Mutations at the interface of a nanobody designed against a bacterial peptidase

Target, a bacterial peptidase or one domain of it: MILSFRSRGLKRLHVKGDPRGLNPQHVAKIELILDMLDHARAPEDMNLAKLDFHKLTGENPPRWSVHINGNWCITFAFDGEDVVAVDYEDYH

Starting nanobody: QVQLQESGGGLVQAGGSLRLSCVASGRVDGTLNTVWFRQAPGKERKFVAAILTSRTSYAESVKGRFTISRDNAKNTVHLQMNSLKPEDTAVYYCHSVDSVTLDSYWGKGTQVTVSS

A model of the two together, with the target as the first chain:
């Protein structure tokens, strides 16, 4: 279950269904990724080929990334079986 | 290879209704998480409504007037548009992502024109 967000835009979309603050062309995939994260129990549940799932180097506590489109990613950490600190980042 | 085709657009008077369809042809492995956009001439493409596996989302400007629904047996997503206003005039596009393969597909758009 997602317990917290760094991105106000992702939180608004997840909680209220309101896409303000997000690129509209990403919304379909972002909503899918957030639904997957909400049901995930471990980081590896996000390890799908099209998502380019990987652990971020040098993060303490550990964080992971999945790709949306182009350089844009959703990043997140785990607290036990829950997802925390979900963010929407451009990795140019 | 999946292709999306929008239909159901047209000319309607203010206060009227239209029902748009987004039909996927080809093999779909999961459900199609679908977003409707609209674009008026000279303006940016704007979010209208989305349908996921378990929830729907609407732009504030269309809440209570538009309803998105899915018919998985026909790989079709509908957008029921009621109480139409001139500001709803735009080309409406659908964009879908297969929930299993994560492949992304775009439609070519359908014109909606609402006259006062």
């Amino acid at each position: 279950m997602i317990l917290s967000f760094r991105s106000r835009g992702l939180k608004r979309l997840h909680v209220k269904g309101d896409p303000r603050g997000l690129n509209p062309q990403h919304v379909a995939k972002i909503e899918l990724i957030l639904d997957m994260l909400d049901h995930a129990r471990a980081p590896e549940d996000m390890n799908l080929a099209k998502l380019d799932f990987h652990k971020l180097t040098g993060e303490n506590p550990p964080r992971w990334s999945v790709h949306i489109n182009g350089n844009w990613c959703i990043t997140f950490a785990f607290d036990g079986e829950d997802v925390v600190a979900v963010d929407y980042e451009d990795y140019h | 290879q999946v292709q999306l085709q929008e239909s159901g657009g047209g000319l309607v008077q203010a206060g009227g209704s239209l029902r748009l369809s987004c039909v996927a042809s080809g093999r779909v492995d999961g459900t199609l998480n679908t977003v409707w956009f609209r674009q008026a001439p000279g303006k940016e493409r704007k979010f209208v409504a989305a349908i996921l596996t378990s929830r729907t989302s609407y732009a504030e400007s269309v809440k209570g007037r538009f309803t998105i629904s899915r018919d998985n047996a026909k790989n079709t997503v509908h957008l029921q548009m009621n109480s139409l206003k001139p500001e709803d005039t735009a080309v409406y596009y659908c964009h879908s992502v297969d929930s299993v393969t994560l492949d992304s597909y775009w439609g070519k758009g359908t014109q909606v024109t609402v006259s006062s």

The site centers on the target's helical stretch from Pro24 to Met36, flanked by residues 13 to 19 and by Lys50 and Leu51. All three CDRs and several framework aromatics touch it. Structures and binding effects here are computed, not measured. Numbering is sequential along each chain. Each mutant is built on, and compared with, the best design so far; mutated residues are the binder's and their contact partners the target's.

T53L+S54R replaces two CDR2 residues that make no lasting contact with the target. The takeaway is that predicted binding improves. Both new residues hydrogen-bond to Glu31 through their backbones, Leu53 packs against Glu31, Leu32 and Asp35, and Arg54 forms a salt bridge with Asp35. Longer side chains probably help the loop reach the helix. Both mutations are kept.

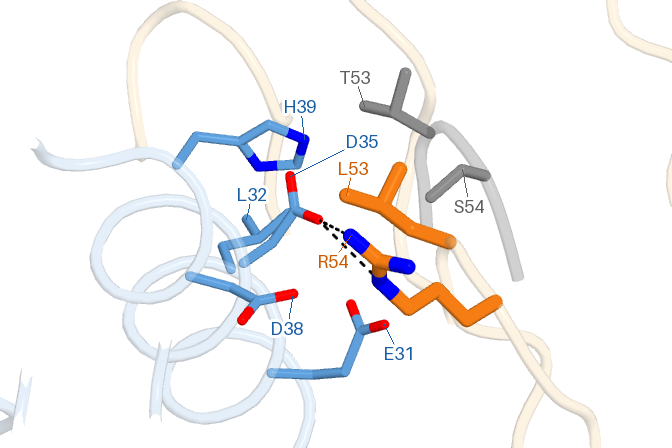
T53L+S54R near Glu31, Leu32 and Asp35, with old side chains gray, new ones orange and target residues blue. Only one of the repeated predictions is pictured each time, with dashes for its possible hydrogen bonds; the text goes by what most predictions agree on, which may be fewer bonds.

N33I+R54S removes that arginine and CDR1's Asn33, which lies against Ala28 and Leu32 and hydrogen-bonds to Glu31 and the Ala28 backbone. Following these mutations, the binder is predicted to bind far more weakly. No reliable pose emerges. Isoleucine lacks asparagine's hydrogen-bonding amide and serine lacks arginine's charge, so either could be responsible.

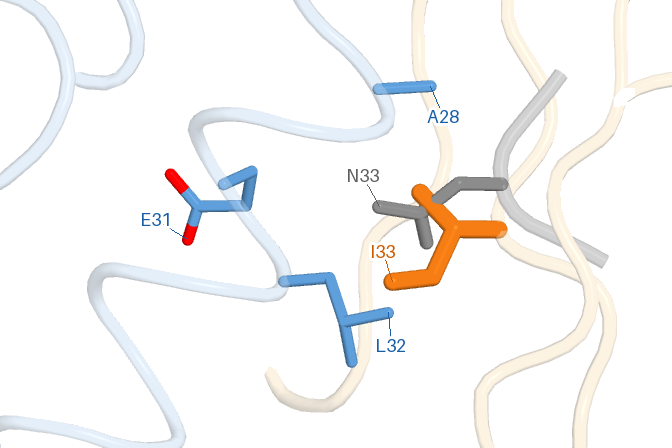
N33I near Ala28, Glu31 and Leu32.

R55Y+S99Y changes CDR2's Arg55, which touches Lys16 and hydrogen-bonds to the Val15 backbone, and CDR3's Ser99, which touches Leu32. Under this pair, modelled affinity moves upward. Tyr55 hydrogen-bonds to the backbones of His14 and Val15 and covers Lys16 and Gly17. Tyr99 spans Leu32, Asp35 and Met36 and hydrogen-bonds to Asp35. Either ring could supply the gain, and both are carried forward.

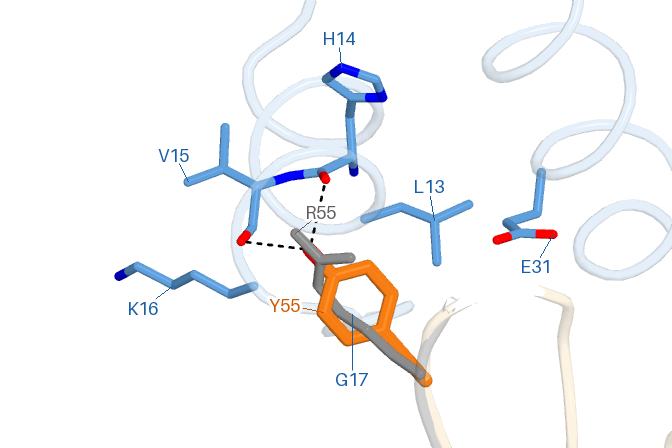
R55Y beside target residues Leu13 to Gly17.

L52F alters a CDR2 leucine resting on Val27 and Glu31. The upshot is that predicted binding deteriorates sharply. The complex cannot be modelled with confidence, perhaps because a rigid ring does not fit the space leucine fills.

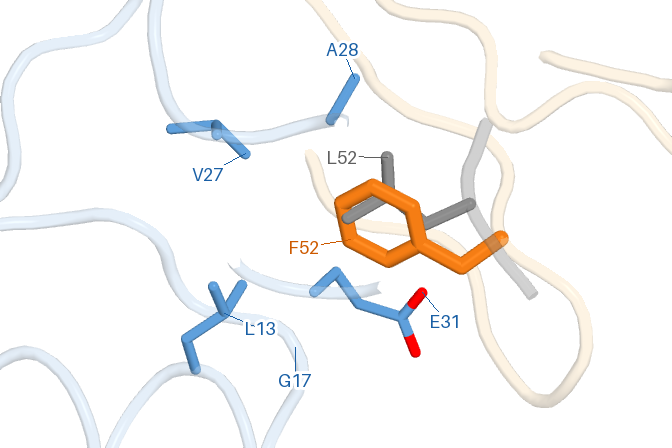
L52F near Val27, Ala28 and Glu31.

L53H replaces the leucine lying across Glu31, Leu32 and Asp35. Following L53H, the binder is expected to bind more weakly. Histidine only grazes Glu31 and Asp35, and the backbone hydrogen bond to Glu31 disappears. A polar ring seems a poor substitute for aliphatic packing.

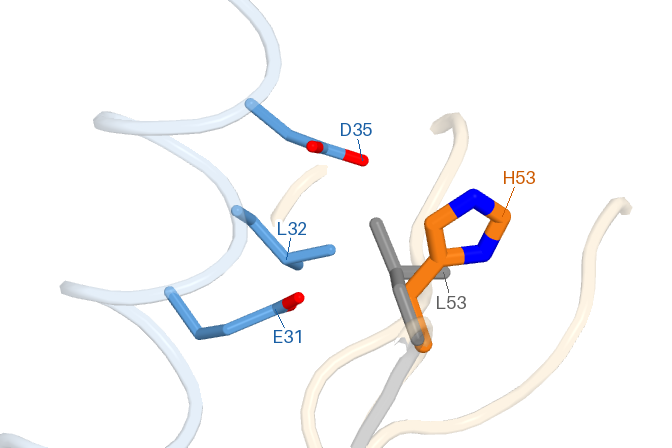
L53H near Glu31, Leu32 and Asp35.

L53R puts a positive charge in place of the same leucine. Under L53R, computed affinity moves downward. Arginine forms a salt bridge with Asp35 but gives up Glu31 and Leu32, and the ion pair apparently does not repay that loss.

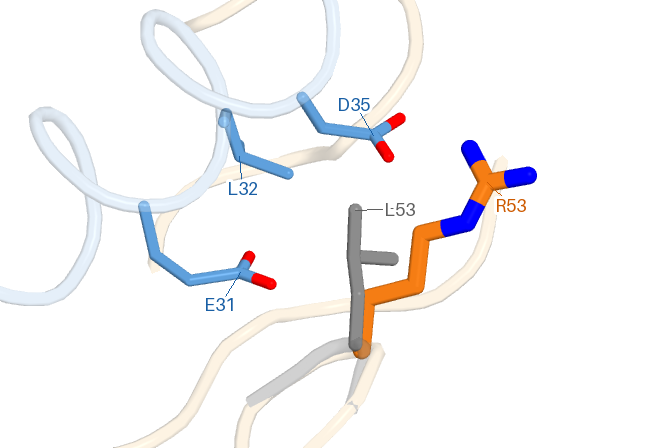
L53R near Glu31, Leu32 and Asp35.

Y55R+Y99A removes both tyrosines, one lying along His14 to Gly17 and the other on Leu32, Asp35 and Met36. The takeaway is that predicted binding deteriorates. Arg55 keeps the hydrogen bonds but leaves Lys16, Ala99 touches only Leu32, and the binder's Ser57 slips off Pro19. Lost packing is a plausible cause, though this mutant cannot show which ring matters.

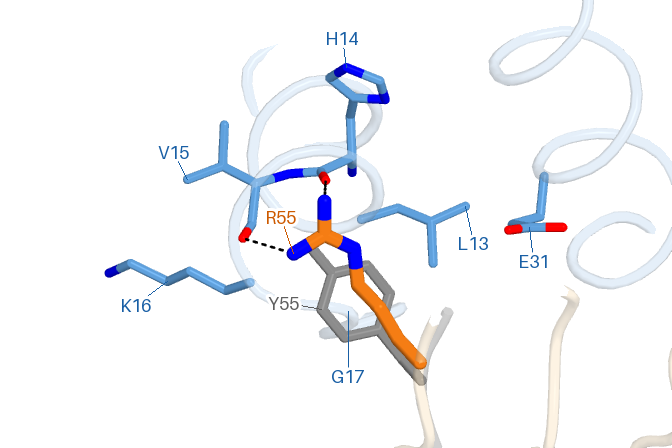
Y55R beside target residues Leu13 to Gly17.

Y99P changes only the tyrosine on Leu32, Asp35 and Met36. Following Y99P, the binder is predicted to bind about as strongly as before. Proline touches just Leu32, and the binder's Leu52 and Leu53 lose some packing, suggesting that the ring's extra contacts are dispensable. The mutation is not adopted.

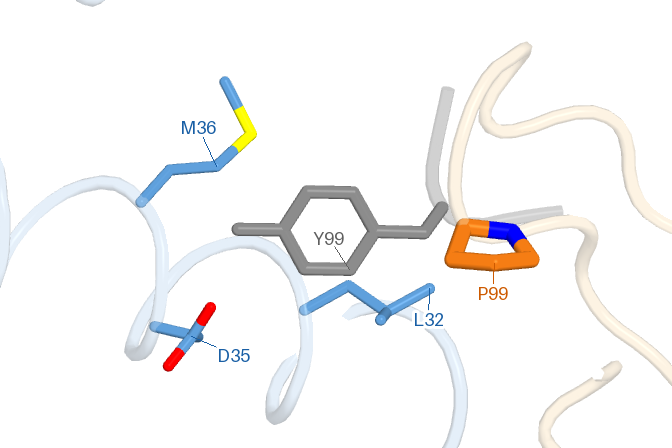
Y99P near Leu32, Asp35 and Met36.

Y99S returns the same tyrosine to the starting serine. Under Y99S, modelled affinity moves upward. Ser99 retains only the Leu32 contact, so the contacts do not explain the gain. This becomes the best design so far, and because it differs from the T53L+S54R design only by R55Y, the earlier gain can be credited to Tyr55.

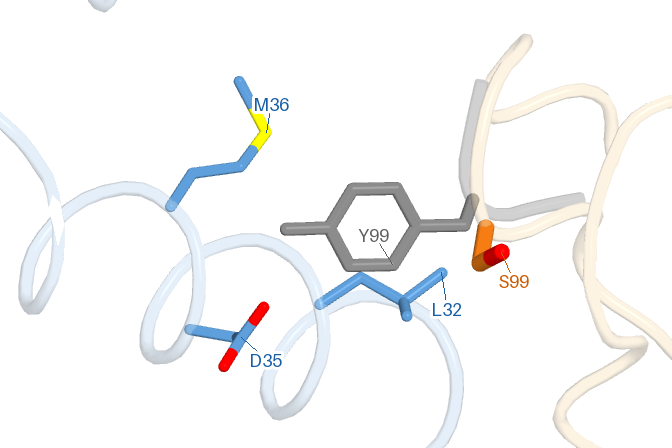
Y99S near Leu32, Asp35 and Met36.

L52G+R54S replaces Leu52, on Val27 and Glu31, and Arg54, which now hydrogen-bonds to the His14 backbone and, through its own backbone, to Glu31. The upshot is a steep fall in predicted binding. Both small residues merely brush Glu31, while the binder's Tyr55 loses its hydrogen bonds to His14 and Val15 and meets Glu31 instead. The loop appears to lose its seating.

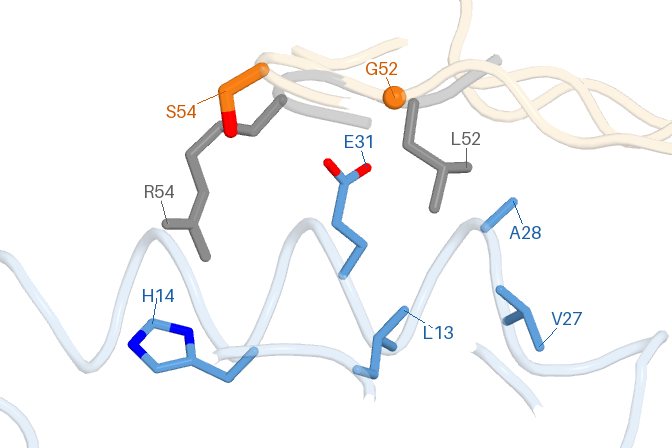
L52G+R54S near His14, Val27 and Glu31.

L52V shortens the leucine on Val27 and Glu31. Following L52V, the binder is expected to bind far more weakly. No dependable pose is found. Given the phenylalanine result, hydrophobicity alone seems insufficient, and leucine's length and shape probably matter.

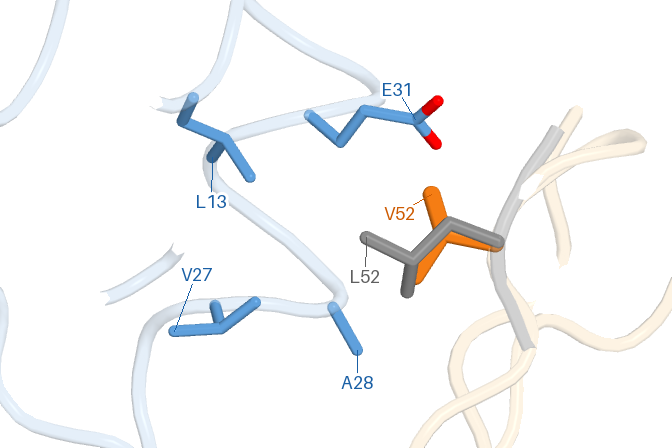
L52V laid onto the earlier design's pose, near Val27, Ala28 and Glu31.

S57T+V97I enlarges CDR2's Ser57, on Pro19, and CDR3's Val97, on Ala28, Lys29 and Leu32. Under this pair, computed affinity moves sharply downward. Both residues keep their partners, but the binder's framework Trp106 loses Gln25. Added bulk may displace the binder, though the contacts hardly account for so large a drop.

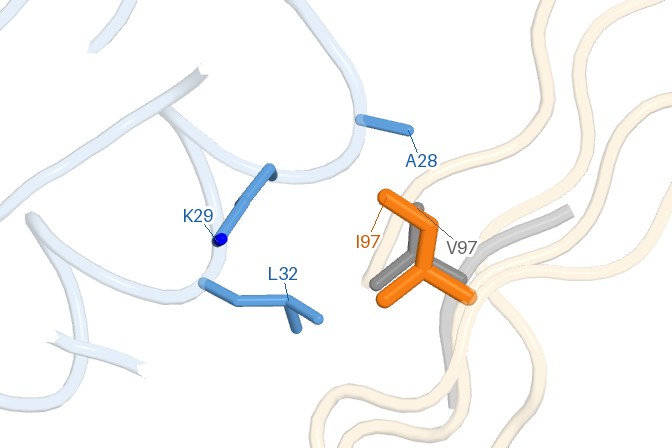
V97I near Ala28, Lys29 and Leu32.

S57T+D103E pairs the same change beside Pro19 with a lengthening of CDR3's Asp103, which forms a salt bridge with Lys50. The takeaway is that predicted binding holds roughly steady. Thr57 stays on Pro19, and Glu103 keeps the salt bridge while packing against Lys50. Threonine thus looks tolerable, making V97I the likelier cause of the preceding loss. Neither mutation is kept.

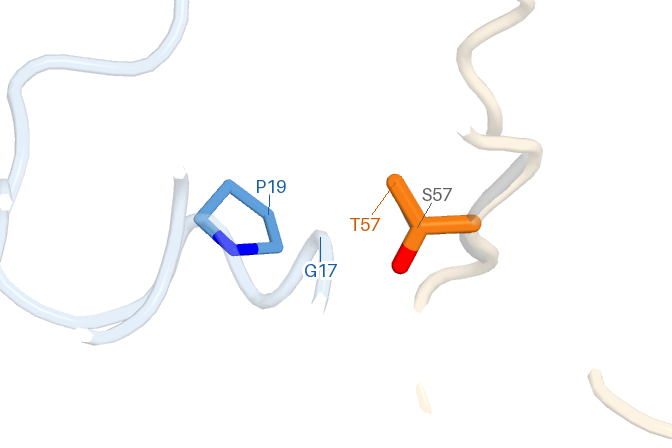
S57T near Gly17 and Pro19.

L52G by itself removes the side chain resting on Val27 and Glu31. Following L52G, the binder is predicted to bind much more weakly. Glycine scarcely reaches Glu31, and the binder's Tyr55 abandons its hydrogen bonds to His14 and Val15 to pack on Leu13, Pro19 and Val27. The ring seems to drift toward the vacated space, implying that Leu52 also holds it in position.

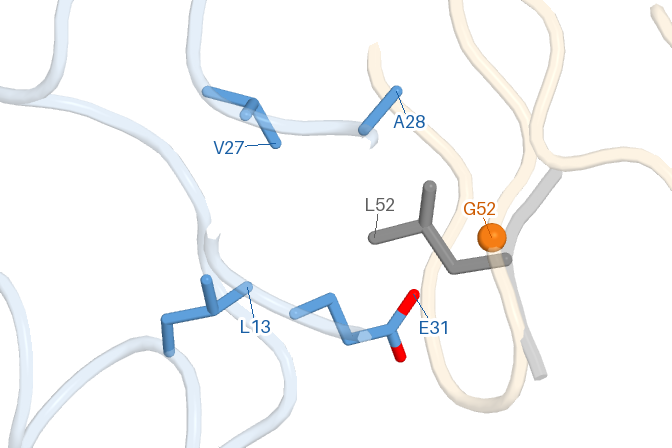
L52G near Leu13, Val27 and Glu31.

N33H+R54Q changes Asn33, hydrogen-bonded to Ala28 and Glu31, and Arg54, hydrogen-bonded to His14 and Glu31. Under this pair, modelled affinity moves far downward. No credible pose results, although both replacements can form hydrogen bonds. Geometry or charge may matter beyond simple polarity, but the two effects cannot be separated.

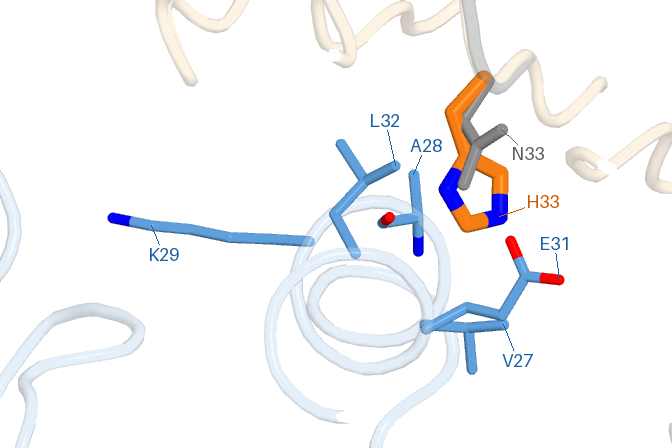
N33H laid onto the earlier design's pose, near Ala28, Glu31 and Leu32.

R54D+Y55R replaces Arg54, at His14 and Glu31, and Tyr55, along His14 to Gly17. The upshot is that predicted binding deteriorates severely. Asp54 makes no stable contact, while Arg55 keeps the His14 hydrogen bond and forms a salt bridge with Glu31. The binder's Leu53 loses its bond to Glu31, and Ser57 leaves Pro19. Repulsion of aspartate by Glu31 and Asp35 may compound the loss of the ring.

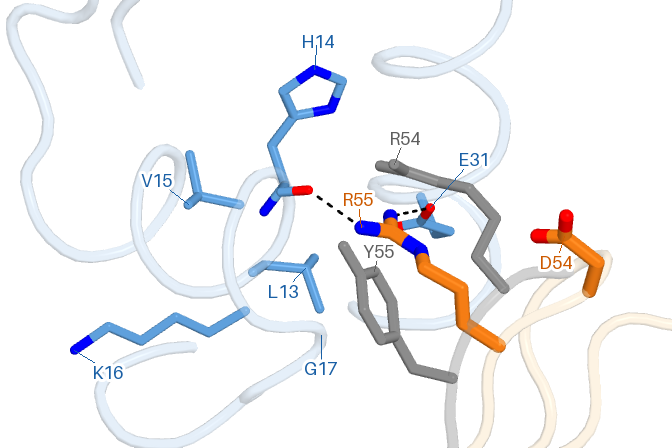
R54D+Y55R near His14, Val15 and Glu31.

V97F puts a ring in place of the valine on Ala28, Lys29 and Leu32. Following V97F, the binder is expected to bind far more weakly. Phe97 and the binder's Ser99 both lose Leu32, and the distant Tyr55 loses its Val15 hydrogen bond and its packing on His14. The extra bulk probably levers the binder away from the helix.

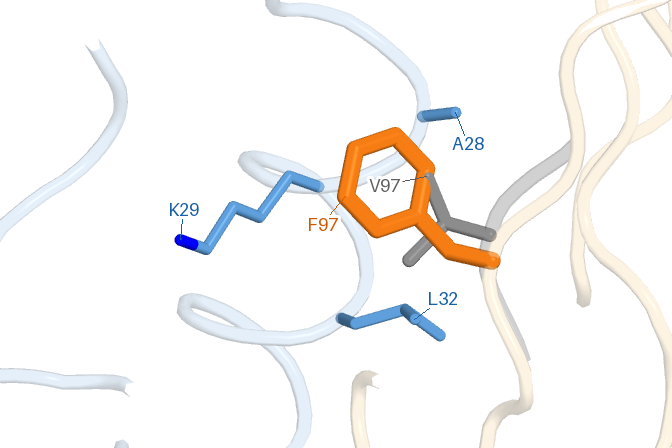
V97F near Ala28, Lys29 and Leu32.

The best design overall carries T53L+S54R+R55Y. Its interface is modelled with confidence, and it is predicted to bind far better than the starting nanobody.

Final nanobody: QVQLQESGGGLVQAGGSLRLSCVASGRVDGTLNTVWFRQAPGKERKFVAAILLRYTSYAESVKGRFTISRDNAKNTVHLQMNSLKPEDTAVYYCHSVDSVTLDSYWGKGTQVTVSS

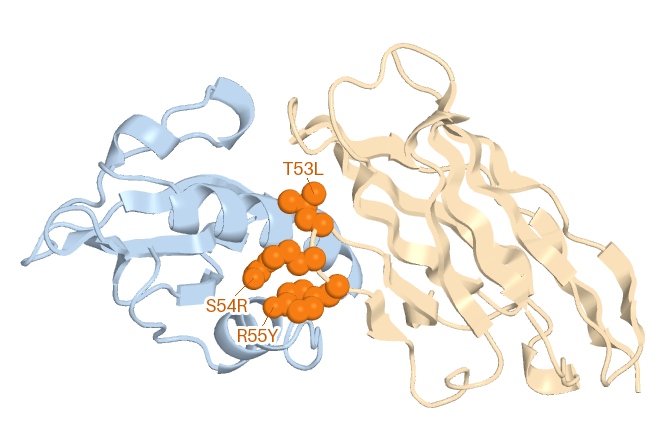
The final complex, with the target pale blue, the binder pale orange and side chains that differ from the start as orange spheres.

The predictions favor close aliphatic packing on the target's central helix: leucine at binder position 52 against Val27 and Glu31, leucine at 53 across Glu31, Leu32 and Asp35, and a compact valine at 97 over Ala28, Lys29 and Leu32. At 55 they favor tyrosine, which covers His14 to Gly17 and hydrogen-bonds to the backbone there. The binder's Asn33 and Arg54 supply hydrogen bonds around Glu31 and appear worth keeping, although neither is tested alone. At the edges, serine is preferred at 99, serine or threonine seems acceptable at 57, and either acidic residue at 103 can pair with the target's Lys50. The predictions argue against resizing Leu52, enlarging Val97, trading Leu53 for a polar or charged residue and, less certainly, placing an acid at 54. An extra salt bridge or a broader contact patch does not by itself improve predicted binding.